# Reading a minibinder interface on ribosomal protein uL6

The target is bacterial large ribosomal subunit protein uL6: MSRKARDPIVLPQGVEVSIQNDEISVKGPKGSLTQVLAKEVEIAVKGNEVFVAPAAHVVDRPGRMQGLYWALIANMVKGVHTGFEKRLEMIGVGFRAAVQGSLLDLSIGVSHPTKMPIPTGLEVSVEKNTLISIKGINKQLVGEFAACVRAKRPPEPYKGKGIRYENEYVRRKAGKAAKTGKK

The starting binder has 67 residues: GDEREERFLLAMARRIRILYEQIKKVMKELKKAPGGHDREEKKRELRELMREFIQAIILFIRFLRAQ

Here is the predicted structure of the unmutated complex.
């Protein structure tokens, strides 16, 4: 159990939180997010802090809902203030990515083009045709889209060809080191 | 004050009271425990309840002191 889930969420400058009709709204420099609140959690805003506690009627594992909503709200605050980013890299000769309007176009060694619609609320950019940056204020949406992109061609175990997260370790089998040893 | 603040205070006060009563109950049961696995299970339960109790009090005080 994380102790973070019990400390109040401290609001950075530029972030405002309000609760109306059992819905929390978080507004910041990068946008606004809303979340419907469950009856199992009590949430209060006092000063620049957001407090999360289990509701009085919750008997079974009251920390579960407290931790869930603490994390959701903390992510909303970070999202509207700083934003979220996932970075992917394409490994393999001829593997390329490009943003074409509202589509992410992937050249990944399949016989048909792979074009993925970019969800509303995300900003996708490509650097050097191989580095994909996915940004947005909604952590779940950023993560889900990044996972979908990676899933189009996951890294293979021999040459590591595919789409991987920027810092993802990919196990490789023996026999692939000869070219990397040249320098 | 604020309806949300009042509900939060009432939820925390009730949670602290419930934890206190549960701790009292487990401490009484521990005095009567025969030993072995049953006694160790109750000691673990007591540790968890004490931790939750202290954390609830800290959060409650933090809320009262917040501006």
């Amino acid at each position: 159990m994380s102790r973070k889930a019990r400390d109040p969420i401290v609001l950075p400058q530029g972030v405002e939180v309000s609760i109306q009709n059992d819905e929390i709204s978080v507004k910041g420099p990068k946008g606004s997010l809303t979340q419907v609140l469950a009856k199992e959690v009590e949430i209060a805003v006092k000063g620049n802090e957001v407090f999360v506690a289990p509701a009085a009627h919750v008997v079974d594992r009251p920390g579960r809902m407290q931790g869930l909503y603490w994390a959701l709200i903390a992510n909303m605050v970070k999202g509207v203030h700083t934003g979220f980013e996932k970075r992917l890299e394409m490994i393999g000769v001829g593997f390329r990515a490009a943003v074409q309007g509202s589509l992410l176009d992937l050249s990944i060694g399949v016989s048909h083009p792979t074009k993925m619609p970019i969800p509303t609320g995300l900003e996708v950019s490509v650097e050097k045709n191989t580095l994909i940056s996915i940004k947005g204020i909604n952590k779940q949406l950023v993560g889900e889209f990044a996972a979908c992109v990676r899933a189009k061609r996951p890294p293979e175990p021999y040459k590591g060809k595919g789409i991987r997260y920027e810092n993802e370790y990919v196990r490789r089998k023996a026999g692939k080191a000869a070219k990397t040893g040249k320098k | 004050g604020d309806e949300r603040e009042e509900r939060f205070l009432l939820a925390m006060a009730r949670r602290i009271r419930i934890l206190y009563e549960q701790i009292k109950k487990v401490m009484k049961e521990l005095k009567k425990a025969p030993g072995g696995h049953d006694r160790e299970e109750k000691k673990r339960e007591l540790r968890e309840l004490m931790r939750e109790f202290i954390q609830a009090i800290i959060l409650f005080i933090r809320f009262l002191r917040a501006q």

The site centers on the target's strand residues E42 to K46 and F51 to P54, bordered by loops and by the helical residues R6 and P62. Two binder helices cover it. Every structure and binding outcome here comes from computation, not from experiment.

Mutations are always in the binder, and each mutant is compared with the working design, the best so far.

## E52Y

E52, in helix 2, has no steady contact with the target. In the presence of E52Y, predicted binding appears unaffected. The tyrosine packs on target R3 and K4, but binder Q55 loses its hydrogen bond to target R6, so the changes may cancel. The working design stays.

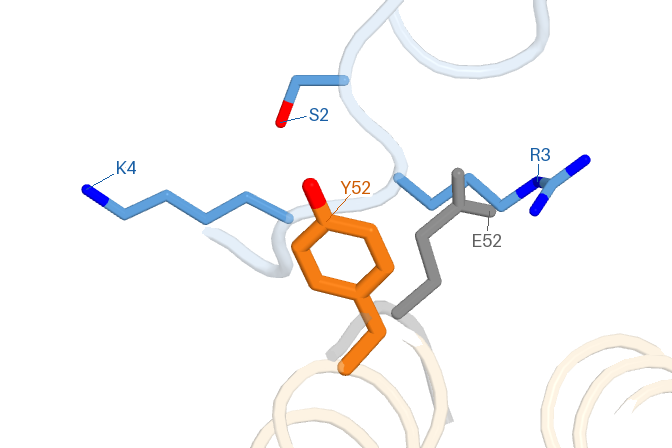
E52Y near target S2, R3 and K4, with the old side chain gray, the new one orange and target residues blue. The close-ups each come from a single predicted structure, whose polar contacts are dashed; the discussion ignores those that don't recur across predictions.

## R51Y and L59W

In helix 2, R51 grazes target M1 and L59 packs on target F51. Against the working design, this pair is at a large predicted disadvantage and is dropped. The model cannot place the binder with confidence. Tryptophan may be too bulky at 59, though neither mutation is tested alone.

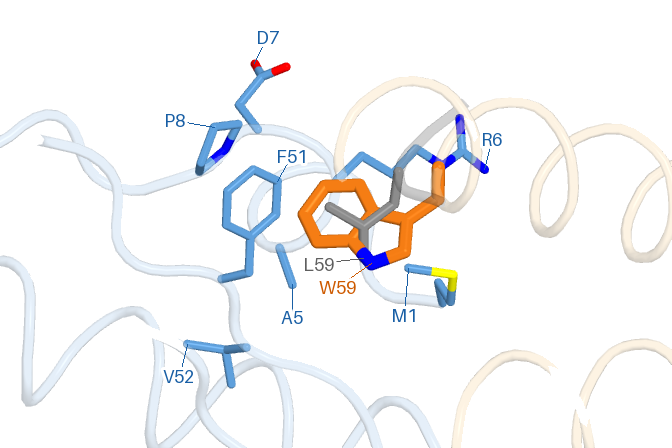
L59W with target residues including R6, P8 and F51.

## R4D and E48R

R4, in helix 1, packs on target I19 and forms a salt bridge with target D22; E48, in helix 2, has no steady partner. Incorporating both mutations is not expected to alter affinity, and neither is kept. D4 only brushes target I19, and R48 target V59. The lost salt bridge seems dispensable, unless other changes compensate.

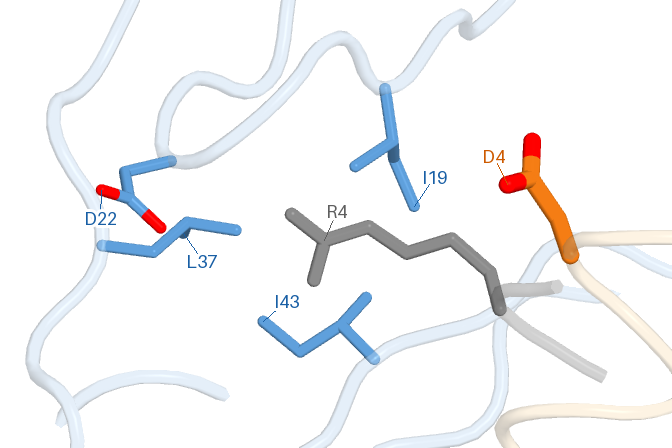
R4D with target I19, D22, L37 and I43.

## A11G and L59H

A11, in helix 1, rests on target E42, and L59 on target F51. Predicted binding under A11G and L59H is severely impaired, so both are discarded. G11 skims target P54 to A56, while H59 leaves F51 to pack on target R6 and hydrogen-bond to its backbone. Glycine may weaken the helix, or histidine may be too polar here.

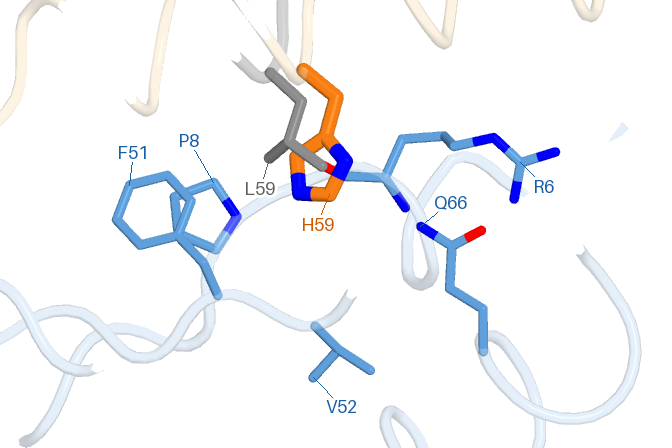
L59H with target residues including R6, F51 and Q66.

## A66E

A66, in the binder's terminal loop, packs on target K46 and F51. The A66E mutant is predicted to bind less strongly and is set aside. Glutamate keeps those contacts but brings its charge close to target E49, so repulsion is the likely cost.

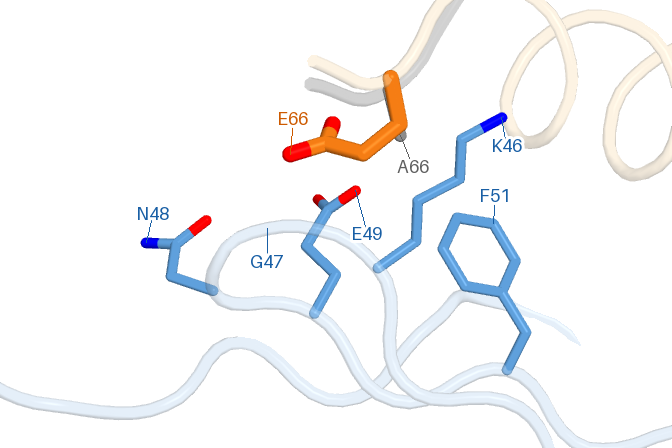
A66E with target K46 to E49 and F51.

## R51K

Binder R51 has only its glancing contact with target M1. With R51K, the modelled binder holds the target about as tightly as the working design, which stays. Lysine finds no steady partner, suggesting that this contact matters little.

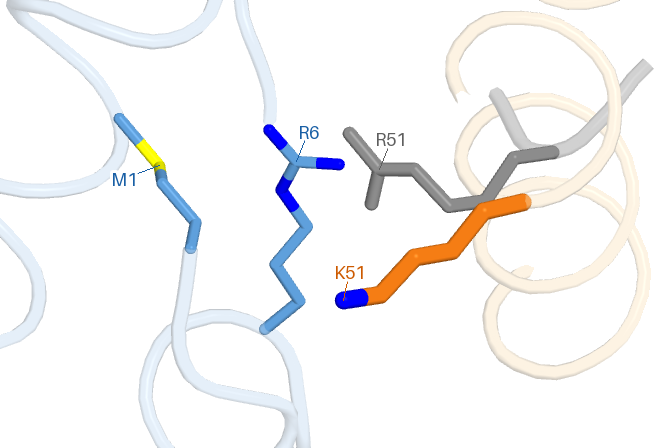
R51K with target M1 and R6.

## Q67Y

Q67, the binder's last residue, lightly touches target K46 and G47. In the presence of Q67Y, predicted binding appears diminished, and the mutation is dropped. The tyrosine makes no lasting contact. Binder Q55 loses its hydrogen bond to target R6, and binder R62 its salt bridge to target E49, though the contacts do not show why.

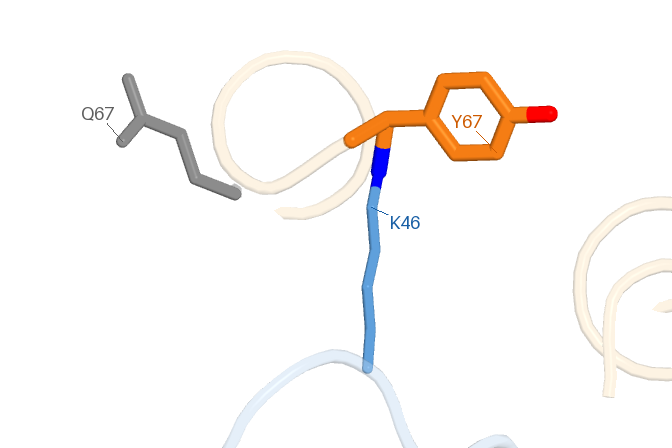
Q67Y near target K46, with the old binder laid onto the new pose.

## F8Y

F8, in helix 1, lies across target E42, A44, F51, V52 and A53. F8Y against the working design is a predicted tie, so phenylalanine stays. Tyrosine retains all these partners except E42. The aromatic ring probably does the work, with little gained from a hydroxyl.

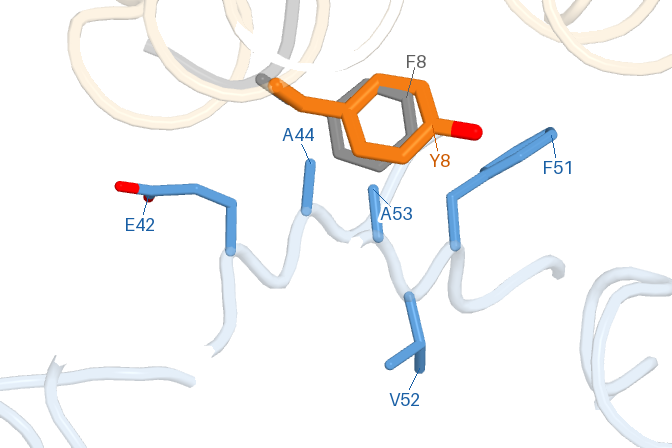
F8Y with target E42, A44 and F51 to A53.

## Q55D and L59I

In helix 2, Q55 packs on and hydrogen-bonds to target R6, while L59 contacts target F51. Incorporating Q55D and L59I is expected to boost affinity, and this mutant becomes the working design. D55 forms a salt bridge with R6, and I59 packs on target R6 and A53. Binder R4 also gains a hydrogen bond to the backbone of target I43. Charge pairing and compact hydrophobic packing plausibly suit the arginine's tip and stem, but the credit cannot be divided between the mutations.

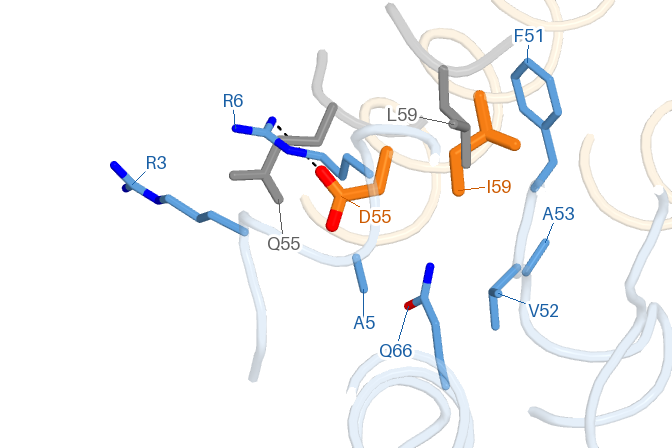
L59I and Q55D with target residues including R6, F51 and A53.

## F8R

Binder F8 now covers target E42, I43, A44, F51 and A53. Predicted binding under F8R is drastically impaired, and the mutant is rejected. No reliable docking emerges. Even with target E42 nearby, a charged side chain probably suits this largely nonpolar patch poorly.

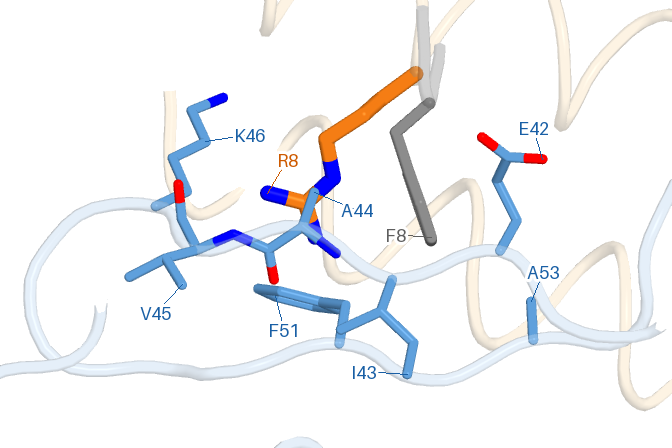
F8R laid onto the earlier design's pose, with target E42 to K46, F51 and A53.

## F8L

F8L replaces the same ring, on the same target patch. This mutant is predicted to bind less strongly, so F8 remains. Leucine reaches most of the old partners, but the binder shifts and its R4 loses hold of target I43 and A44. Hydrophobicity alone seems insufficient without a broad, flat ring.

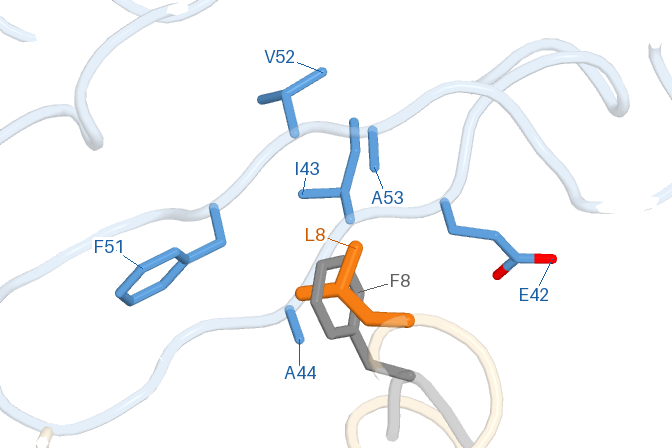
F8L with target E42 to A44 and F51 to A53.

## E52Y with D55 and I59 present

In the current working design, E52 packs on target P62. With E52Y, the modelled binder holds the target more tightly, and this becomes the working design. Tyrosine also packs on P62, and aromatic rings often sit well against proline. The same mutation was neutral when it reached target R3 and K4, so its value seems to depend on the surrounding interface.

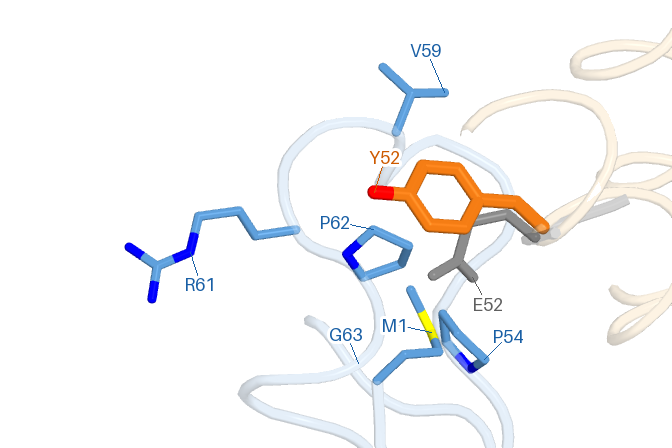
E52Y with target residues including P54, R61 and P62.

## R4Q and M12V

In helix 1, R4 contacts target I19, D22, A44 and the backbone of I43, while M12 packs on target A53. In the presence of R4Q and M12V, predicted binding appears unaffected, and neither is adopted. Q4 keeps A44 and hydrogen-bonds to the backbone of target V45; V12 hardly reaches A53. Again, the D22 salt bridge from position 4 looks optional.

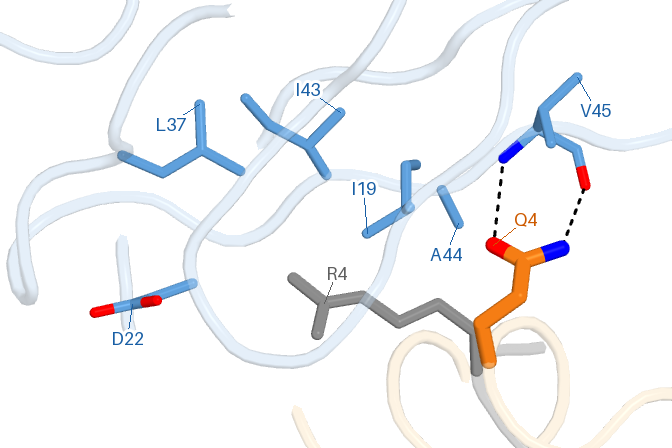
R4Q with target residues including D22, A44 and V45.

## F8V and R62E

F8 covers its strand patch, while R62, in helix 2, hydrogen-bonds to the backbone of target R6 and pairs with target D7. Between this double mutant and the working design, the predicted advantage lies heavily with the working design, which stays. V8 no longer reaches target F51 or A53, and E62 loses both polar links, only grazing F51. Either loss could be responsible.

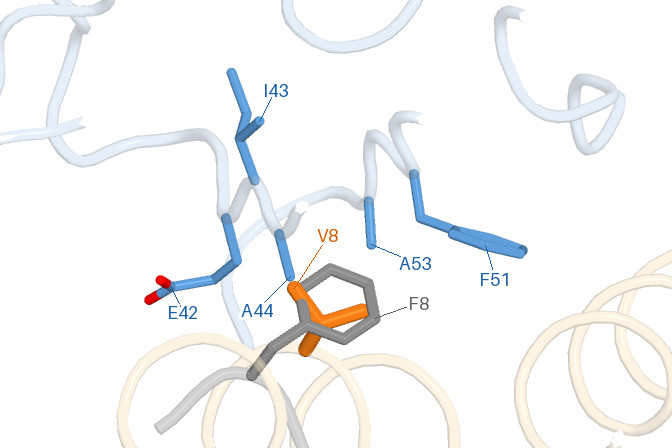
F8V with target E42 to A44, F51 and A53.

## L19D and A66E

L19, in helix 1, brushes target V59. A66 packs on target K46 and F51 and makes a backbone hydrogen bond to K46. Incorporating L19D and A66E is expected to reduce affinity, so neither is kept. D19 has no stable partner, and E66 loses alanine's contacts while again approaching target E49. Repulsion fits both A66E mutants, although L19D may contribute here.

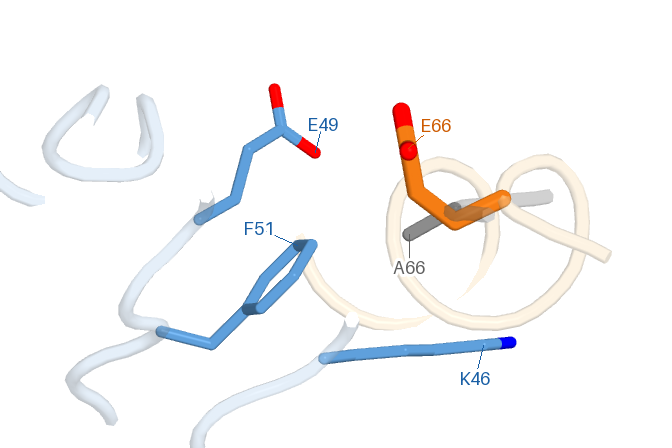
A66E with target K46, E49 and F51.

## The resulting design

The best design carries E52Y, Q55D and L59I: GDEREERFLLAMARRIRILYEQIKKVMKELKKAPGGHDREEKKRELRELMRYFIDAIIIFIRFLRAQ

Its modelled interface is confident, and its predicted binding is far better than that of the starting binder.

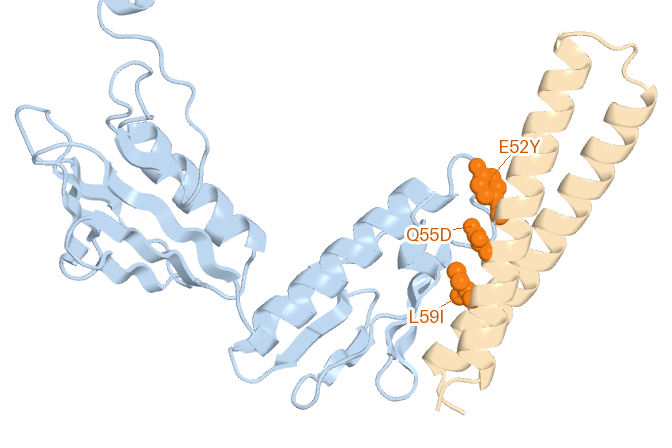
The final complex, with the target pale blue, the binder pale orange and side chains that differ from the start as orange spheres.

## What this target wants

The predictions favor an aromatic ring at binder position 8, over target A44, F51 and A53. Phenylalanine serves, and tyrosine matched it where tested; leucine and arginine fall short. Around target R6, they favor aspartate at 55 together with isoleucine at 59, and in that setting, tyrosine at 52 against target P62.

Binder F63 and the small A66 hold target K46 and F51, while binder R62 pairs with target D7. Positions 4 and 51 appear more forgiving. The predictions argue against glutamate at 66, beside target E49, and tyrosine at 67. Tryptophan or histidine at 59, glycine at 11, valine at 8 and glutamate at 62 also deserve caution, though each was tested only alongside another mutation.